# Editing a nanobody against Autophagy-related protein 8

The starting design is a 119-residue nanobody (VHH) that sits against Autophagy-related protein 8 using all three of its binding loops (CDRs) and part of its framework.

Target sequence: MSSFKKEHPFEKRQAEAQRIRSKYPDRIPVICEKADRSDIPDIDKKKYLVPADLTVGQFVYVIRKRIKLSPEKAIFIFINNVLPPTAALMSNIYEEQKDVDGFLYITYSGENTFGQ

Starting design: QLQLVESGGGLVQPGGSLRLSCEASGFTFSNYYNYWYRQAPGKQRELVAFISINGRIYYADSVKGRFTISRDNAKNTVYLQMNSLRPEDTAIYYCAKWDLSTGDAEDYWGKGTPVTVSS

Backbone model:
């Protein structure tokens, strides 16, 4: 369970997502958190208001910069346990994969979990 | 320090034109979304137009065909050409930038420039 979900009641999360979407209809409200057990650096900011036509790859660039990840280390992001295509628009991912509270939840990890 | 300063607002008659400018200082690279928002008295702030970092341009339906957003990277300036102005365009106009390049993922806002369209 996301730590953001543990820290904030559903009604408050839903109200915040609605407030963001009403005030900034061109933005996607995103919660980004580290996967459990990954040794990749922690992130100090979980909530992002990203432009709707930002690509997944561009968002990964933002996360890499935020956690100051060493150039030799890999990063992967997951949305509903699936690796999204890097060229996909965040807006398309949002419409298909948003949570019932109105946030898009993204997990980042230093490990790719395919078939492992 | 990153700063955005809007200018070009004022009082204009219906059917008139204004050109708003948003000059950026402290910015060294152009990996930004560039926005114009407006807020009328008693109303919520609304998106008017933007240029994405990919060069894609958006206009709100209420201004499409009348307003043109553009930028001049050499001058670090974003413009909003507003033609065929109507009383409902009366608002404070704000420019904003969303920065991809620093990892802050934060918006930077100008102080706004008032526009009044009145006969």
């Amino acid at each position: 369970m996301s730590s953001f979900k543990k820290e904030h009641p559903f009604e408050k999360r839903q109200a915040e997502a609605q407030r963001i979407r009403s005030k900034y209809p061109d933005r996607i409200p995103v919660i980004c958190e580290k996967a459990d057990r990954s040794d990749i650096p922690d992130i100090d900011k979980k909530k992002y208001l990203v432009p709707a036509d930002l690509t997944v790859g561009q968002f990964v660039y933002v996360i890499r910069k935020r956690i100051k990840l060493s150039p030799e280390k890999a990063i992967f992001i997951f949305i509903n346990n699936v690796l999204p295509p890097t060229a996909a628009l965040m807006s398309n991912i949002y419409e298909e994969q948003k949570d019932v509270d109105g946030f898009l939840y993204i997990t980042y990890s230093g490990e790719n979990t395919f078939g492992q | 320090q990153l700063q955005l300063v809007e200018s070009g607002g004022g009082l204009v008659q219906p059917g008139g034109s204004l050109r708003l400018s948003c000059e950026a200082s402290g910015f060294t690279f152009s990996n930004y979304y560039n926005y114009w928002y407006r807020q009328a008295p008693g109303k919520q702030r609304e998106l008017v137009a933007f240029i994405s970092i990919n060069g894609r341009i958006y206009y709100a339906d209420s201004v499409k065909g009348r307003f043109t957003i553009s930028r001049d990277n050499a001058k670090n300036t974003v413009y909003l050409q507003m033609n065929s102005l109507r009383p409902e365009d009366t608002a404070i106009y704000y420019c904003a930038k969303w920065d991809l390049s620093t990892g802050d993922a934060e918006d930077y806002w100008g102080k706004g420039t008032p526009v009044t369209v009145s006969s």

All structures and binding outcomes here are computed, and none is measured. Numbering runs sequentially along each chain, without an antibody scheme.

In the binder's CDR3, Trp98 lies against target Arg27, Val50, Pro51 and Leu54, while Leu100 meets a target helix. Binder Tyr35 and Asp107 also engage that arginine. Binder Tyr33 and Ser52 hydrogen-bond to target Asp53, and the backbone of binder Gly103 and Asp104 bonds to target Arg66. Each round edits the baseline, meaning the best design so far.

## Round 1: p.Leu100Met

Binder Leu100, in CDR3, rests on target Gln58, Tyr61 and Val62. What happens with methionine in its place?

Prediction: The edit is computed to be favorable and enters the baseline. Met100 touches the same residues, so the contacts alone do not explain the gain. Its flexible, unbranched chain may fit the helix surface more comfortably.

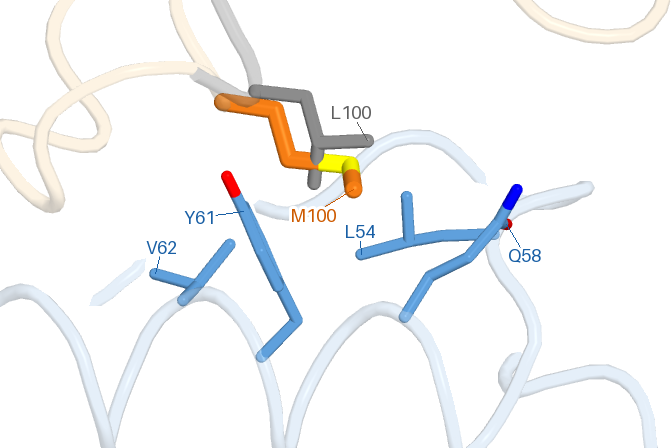
The p.Leu100Met edit, with the old side chain gray, the new one orange, and target Leu54, Gln58, Tyr61 and Val62 blue. Dashes in these pictures mark polar contacts in a single prediction; a bond that most other predictions lack is treated as absent in the text.

## Round 2: p.Tyr35Phe

In CDR1, binder Tyr35 lies against target Arg27 and hydrogen-bonds to it. How does phenylalanine, which lacks the hydroxyl, compare?

Prediction: The variant scores below the baseline. Phe35 still touches the arginine but cannot hydrogen-bond to it, and binder Met100 loses target Val62. New bonds from binder Tyr37 to target Asp26 and Arg27 apparently do not compensate.

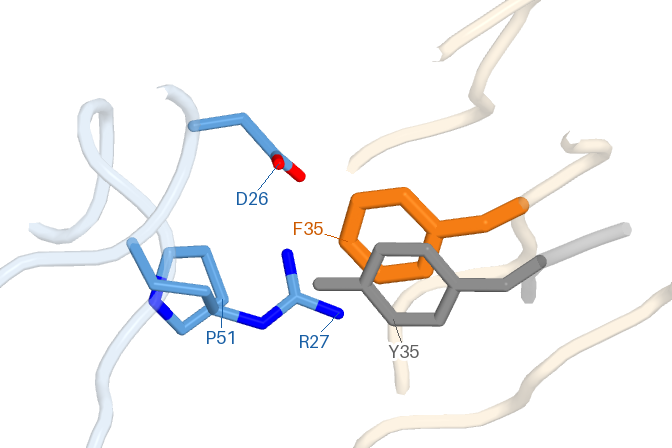
The p.Tyr35Phe edit beside target Asp26, Arg27 and Pro51.

## Round 3: p.Trp98Phe

Binder Trp98 covers target Arg27, Val50, Pro51 and Leu54 and hydrogen-bonds to the backbone of target Leu49. What does phenylalanine do at this CDR3 position?

Prediction: The modelled interface deteriorates sharply, and Trp98 stays. No reliable pose emerges, so new contacts cannot be assigned. The smaller ring probably covers too little of this largely nonpolar patch.

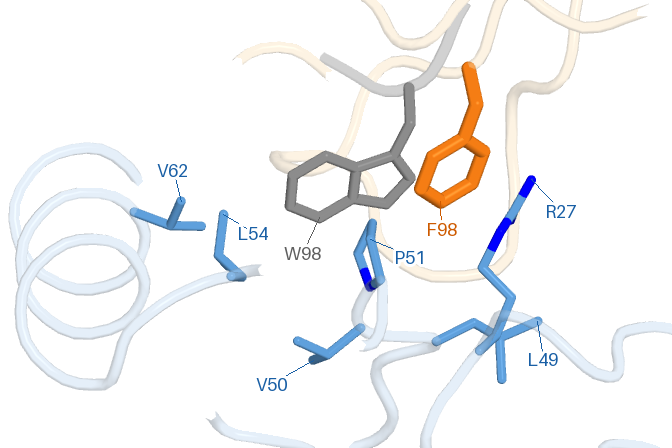
The p.Trp98Phe edit with target Arg27, Leu49, Val50, Pro51 and Leu54.

## Round 4: p.Asp107Trp

Binder Asp107, in CDR3, forms a salt bridge with target Arg27. What follows if tryptophan replaces it?

Prediction: This design underperforms the baseline in silico by a wide margin. Trp107 lies against target Arg27 and Leu49 and bonds to the latter's backbone. However, the salt bridge is gone, and binder Tyr35 and Trp98 both lose the arginine. The aspartate may hold it in position for these other partners.

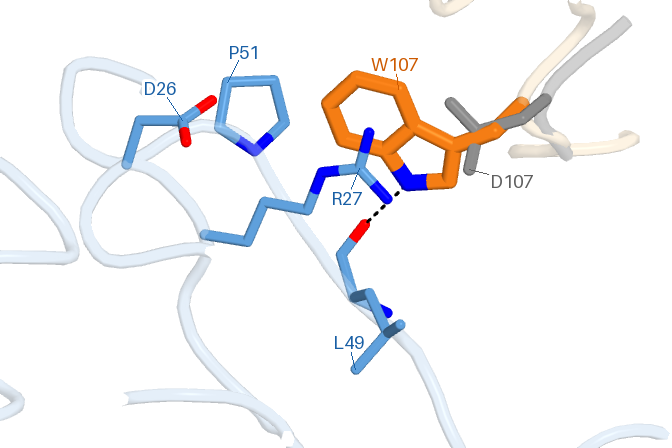
The p.Asp107Trp edit near target Asp26, Arg27, Leu49 and Pro51.

## Round 5: p.Tyr33Trp

Binder Tyr33, in CDR1, touches target Pro51, Asp53 and Leu54, hydrogen-bonding to the aspartate and the leucine's backbone. How does tryptophan fare here?

Prediction: The modelled interface improves, and Trp33 is carried forward. It keeps the packing and the bond to target Asp53 but gives up the backbone bond. Elsewhere, binder Tyr35 gains a hydrogen bond to target Asp26, while binder Met100 loses target Val62. The broader ring plausibly buries more surface while still offering a hydrogen-bond donor.

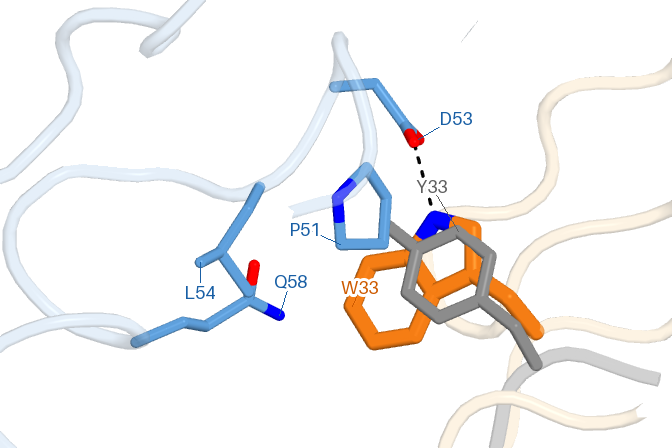
The p.Tyr33Trp edit with target Pro51, Asp53, Leu54 and Gln58.

## Round 6: p.Gly103Ser

Binder Gly103, in CDR3, hydrogen-bonds through its backbone to target Arg66. What is the effect of adding serine's small side chain?

Prediction: The edit is computed to be strongly unfavorable. Ser103 keeps the backbone bond, although binder Tyr35 loses its bond to target Asp26. That hardly explains so large a drop; the loop may need a shape that glycine adopts most easily.

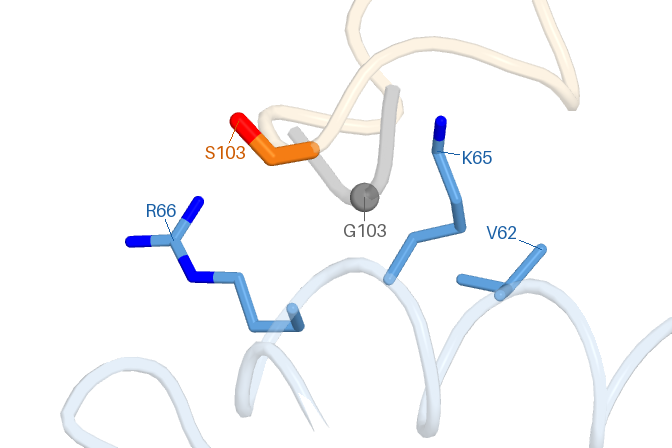
The p.Gly103Ser edit beside target Val62, Lys65 and Arg66.

## Round 7: p.Ser101Asn

Binder Ser101, in CDR3, only grazes target Tyr61 and Lys65. What changes with the longer asparagine?

Prediction: The design scores below the baseline, even though Asn101 hydrogen-bonds to target Tyr61. At the interface edge, such a bond may not repay the cost of displacing water and fixing a side chain in place.

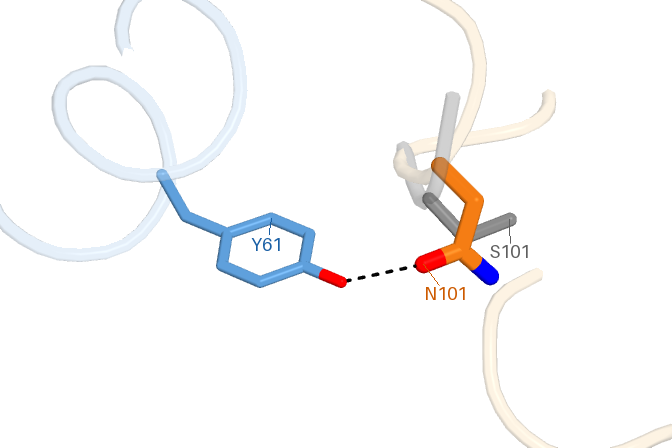
The p.Ser101Asn edit next to target Tyr61.

## Round 8: p.Trp98Tyr

Binder Trp98 spans target Arg27, Val50, Pro51 and Leu54 and bonds to the target's Leu49 backbone. How does tyrosine, a polar aromatic, compare?

Prediction: It falls far below the baseline in silico. Of those contacts, Tyr98 retains only Pro51, and binder Asn54 loses its bond to target Gln58. A hydroxyl seems to be no substitute for the breadth of tryptophan's fused rings.

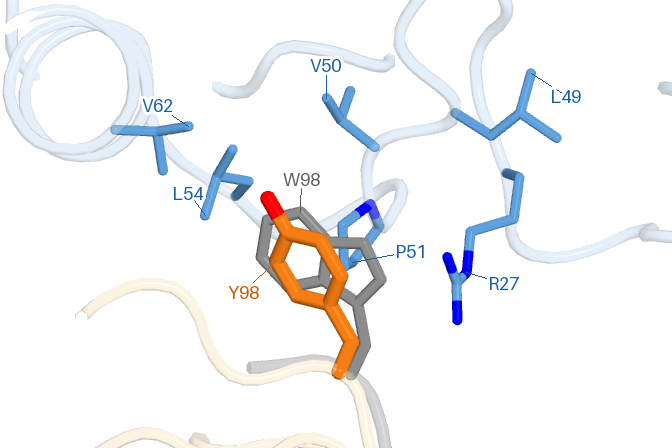
The p.Trp98Tyr edit among target Arg27, Leu49, Val50, Pro51 and Leu54.

## Round 9: p.Trp33Leu

Binder Trp33 rests on target Pro51, Asp53 and Leu54 and hydrogen-bonds to the aspartate. What if leucine takes this CDR1 position?

Prediction: The modelled interface deteriorates greatly, and the binder cannot be placed with confidence. Leucine is hydrophobic but lacks the flat ring and the donor shared by tyrosine and tryptophan, either of which may matter.

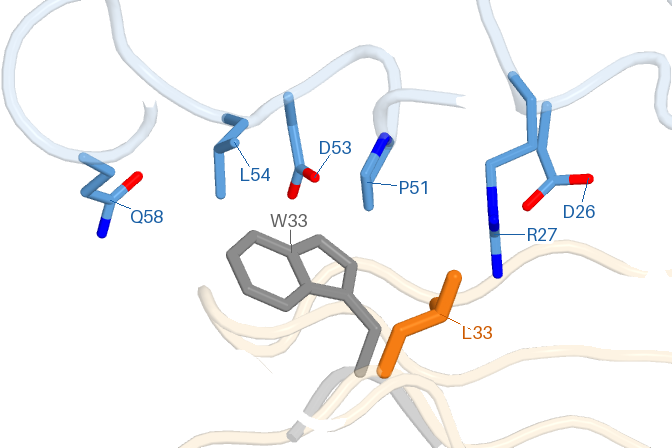
The p.Trp33Leu edit with target residues including Pro51, Asp53, Leu54 and Gln58.

## Round 10: p.Gly103Glu

The backbone of binder Gly103 bonds to the positively charged target Arg66. How does a negatively charged glutamate fare there?

Prediction: The variant scores far below the baseline, with no dependable pose. As with serine, adding a side chain may distort or crowd the loop, whatever attraction the charge offers.

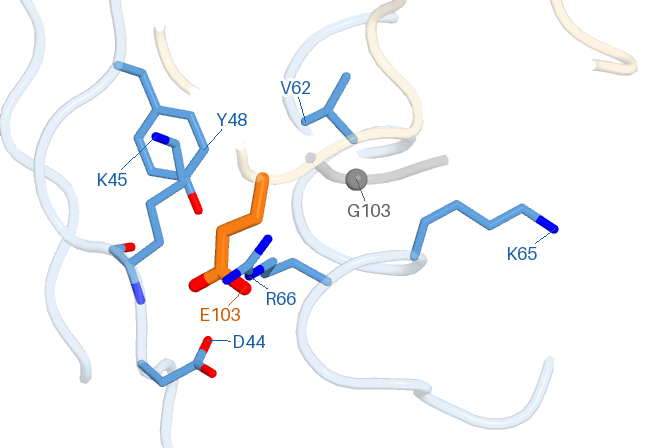
The p.Gly103Glu variant laid onto the earlier design's pose, near target Lys45, Tyr48, Lys65 and Arg66.

## Round 11: p.Met100Trp

Binder Met100 now contacts target Gln58 and Tyr61. What does tryptophan do against this helix?

Prediction: The edit is computed to be highly unfavorable, so Met100 remains. There is no trustworthy pose to inspect, but a site that accepts leucine and methionine may lack room for a rigid double ring.

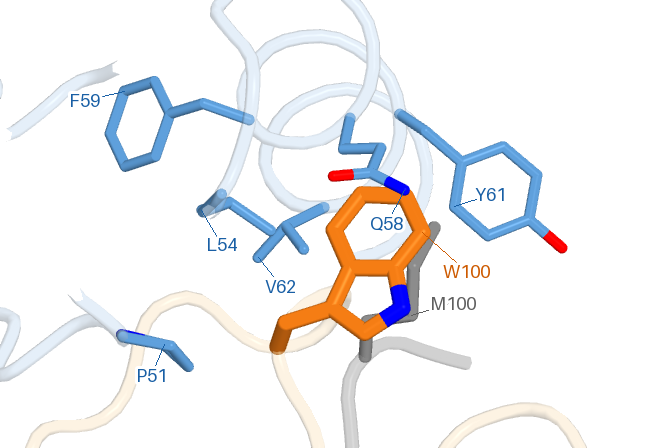
The p.Met100Trp variant laid onto the earlier design's pose, with target Leu54, Gln58, Tyr61 and Val62.

## Round 12: p.Ser101Arg

Binder Ser101 makes only glancing contact with target Tyr61 and Lys65. What comes of placing arginine here?

Prediction: The variant underperforms the baseline in silico. Arg101 leans on target Tyr61, but as with asparagine, added contact brings no benefit. Restraining a longer side chain may be costly, and nearby target Lys65 could repel this one.

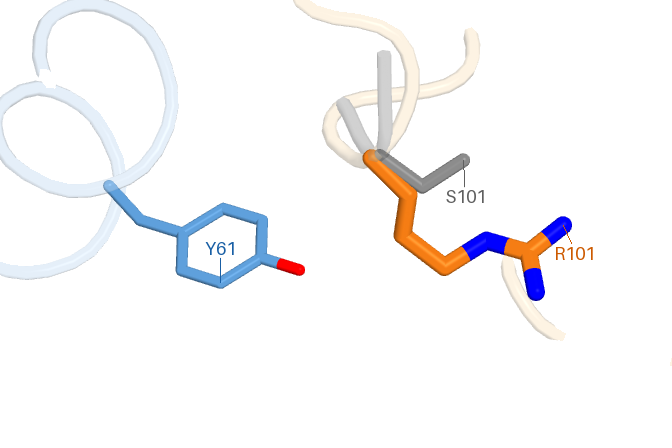
The p.Ser101Arg edit beside target Tyr61.

## Round 13: p.Asp107Lys

Binder Asp107 pairs with target Arg27. What happens when lysine reverses its charge?

Prediction: The modelled interface deteriorates severely. Lys107 finds no stable partner, and binder Trp98 and Ala105 lose target Arg27 and Tyr48, respectively. The backbone bond to target Arg66 shifts from binder Gly103 to Thr102. Together with the tryptophan result at this position, this suggests that the salt bridge helps seat CDR3.

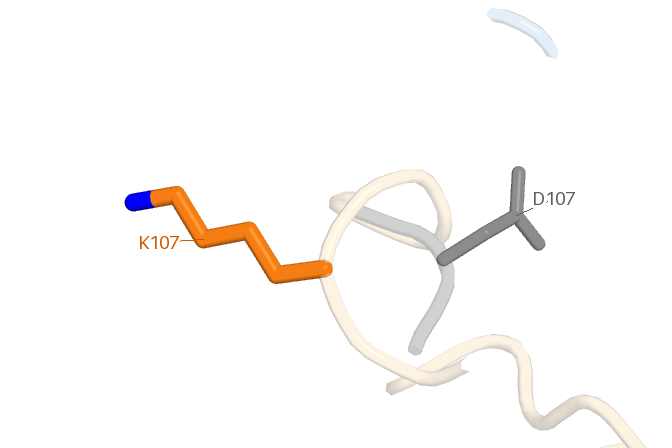
The p.Asp107Lys edit, with the old binder laid onto the new pose and no target residue near enough to draw.

## Round 14: p.Ser52Tyr

In CDR2, binder Ser52 hydrogen-bonds to target Asp53. How does tyrosine, with its hydroxyl farther out, perform?

Prediction: The edit is computed to be unfavorable. Tyr52 touches the aspartate without hydrogen-bonding to it. Binder Ile53 gains a backbone bond to that residue, but binder Asn54 loses its bonds there and binder Trp33 its packing. The ring probably disturbs a compact polar network.

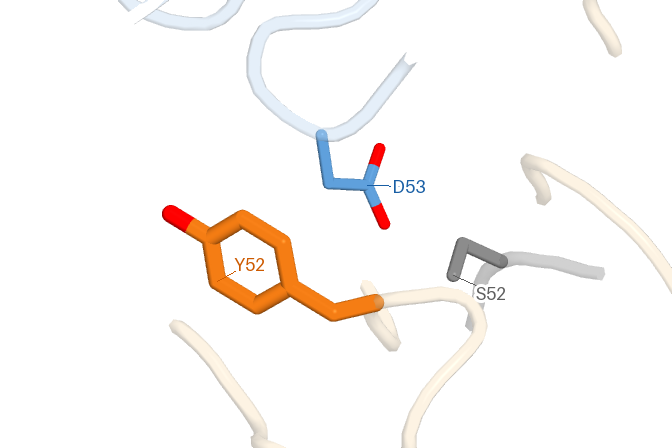
The p.Ser52Tyr edit next to target Asp53.

## Round 15: p.Ala105Glu

Binder Ala105, in CDR3, sits against target Tyr48. What does glutamate do at this spot?

Prediction: The design scores below the baseline. Glu105 forms salt bridges with target Lys45 and Lys47 and touches target Leu49, but it leaves the tyrosine and approaches target Glu16. The bond to target Arg66 also moves from binder Gly103 to Thr102. Repulsion between the glutamates and a shifted loop may outweigh the new bridges.

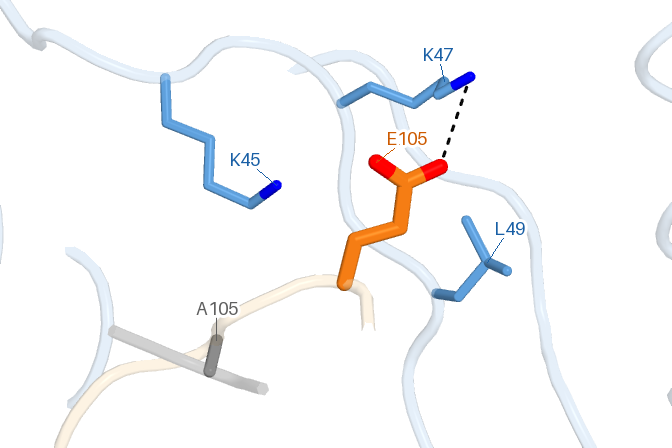
The p.Ala105Glu edit, with the old binder laid onto the new pose, beside target Lys45, Lys47 and Leu49.

## Round 16: p.Gly103Asp

Binder Gly103 meets target Arg66 through its backbone. How does aspartate, the shorter acidic residue, compare?

Prediction: It underperforms heavily in silico and yields no reliable pose. Serine, glutamate and aspartate all carry large penalties here, which points to a need for glycine's flexibility or tiny size.

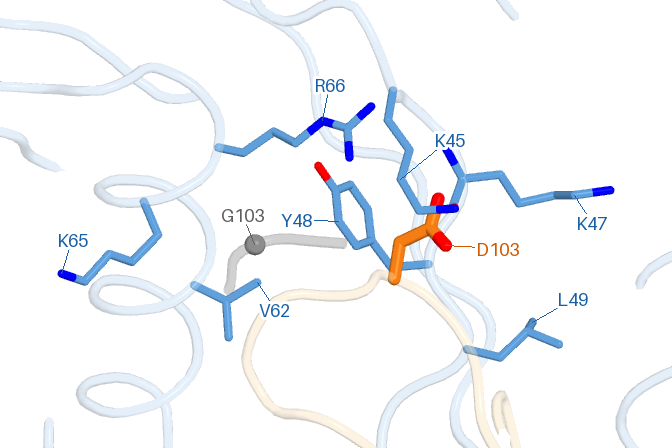
The p.Gly103Asp variant laid onto the earlier design's pose, near target Lys45, Tyr48, Lys65 and Arg66.

## Round 17: p.Phe50Arg

Binder Phe50, in CDR2, just brushes target Asp26. What results from an arginine here?

Prediction: The variant outperforms the baseline in silico and replaces it. Arg50 forms a salt bridge with target Asp26. Binder Leu47 no longer rests on that residue, nor binder Trp33 on target Asp53, but giving the acidic loop residue a charged partner appears to be worth more.

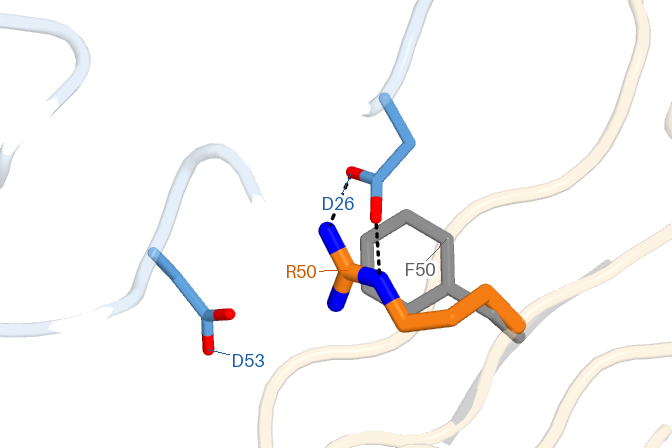
The p.Phe50Arg edit with target Asp26 and Asp53.

## Round 18: p.Trp98Phe

In a baseline that now carries Trp33 and Arg50, binder Trp98 still covers target Arg27, Val50, Pro51 and Leu54. How does phenylalanine fare in this setting?

Prediction: It scores below the baseline, so Trp98 is kept. Phe98 reaches only target Val50 and Pro51, while binder Thr102 gains a backbone bond to target Arg66 and binder Ala105 meets target Leu49. Reduced coverage again seems the likely cost. The penalty is milder than in round 3, perhaps because the intervening edits help hold the pose.

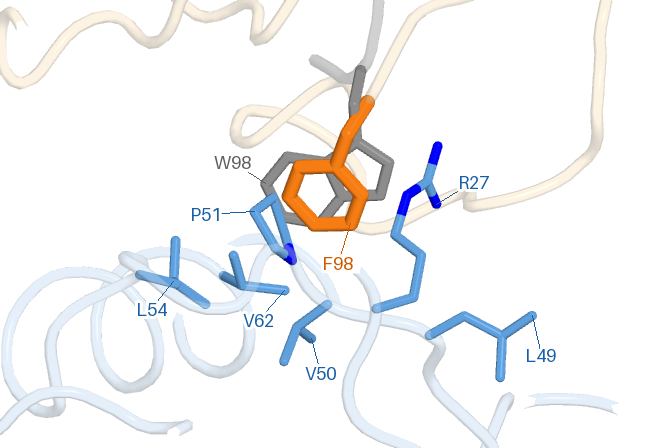
The p.Trp98Phe edit amid target Arg27, Leu49, Val50, Pro51 and Leu54.

## The design with p.Tyr33Trp, p.Phe50Arg and p.Leu100Met

The best design overall combines these edits. It is computed to be far more favorable than the start, and its interface is predicted with confidence.

Final sequence: QLQLVESGGGLVQPGGSLRLSCEASGFTFSNYWNYWYRQAPGKQRELVARISINGRIYYADSVKGRFTISRDNAKNTVYLQMNSLRPEDTAIYYCAKWDMSTGDAEDYWGKGTPVTVSS

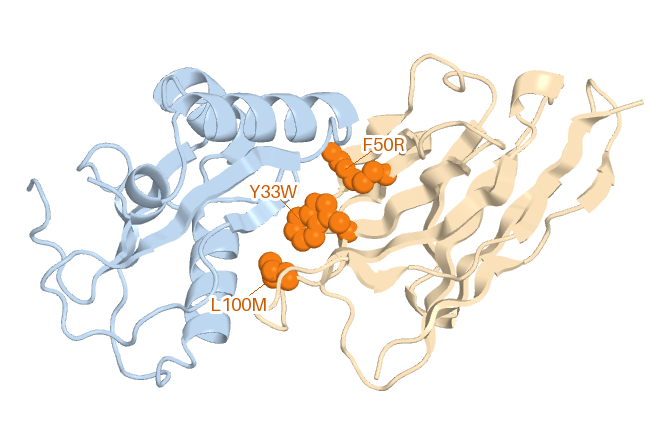
The whole final complex, with the target pale blue, the binder pale orange and the side chains that differ from the start as orange spheres.

## What this target wants from a binder

The predictions favor a hydrophobic core, with binder Trp98 over target Val50, Pro51 and Leu54, binder Trp33 sharing that patch and bonding to target Asp53, and a flexible binder Met100 against the helix at target Gln58 and Tyr61.

Around this core, they favor well-matched polar partners: binder Asp107 for target Arg27, binder Arg50 for target Asp26, the hydroxyl of binder Tyr35 for both, and a small binder Ser52 for target Asp53.

On the binder, the models argue against smaller rings at 98, leucine at 33, losing the acid at 107, replacing glycine at 103, bulky aromatics at 52 or 100, and longer polar side chains at 101 or 105. A new contact is best judged together with the contacts it displaces.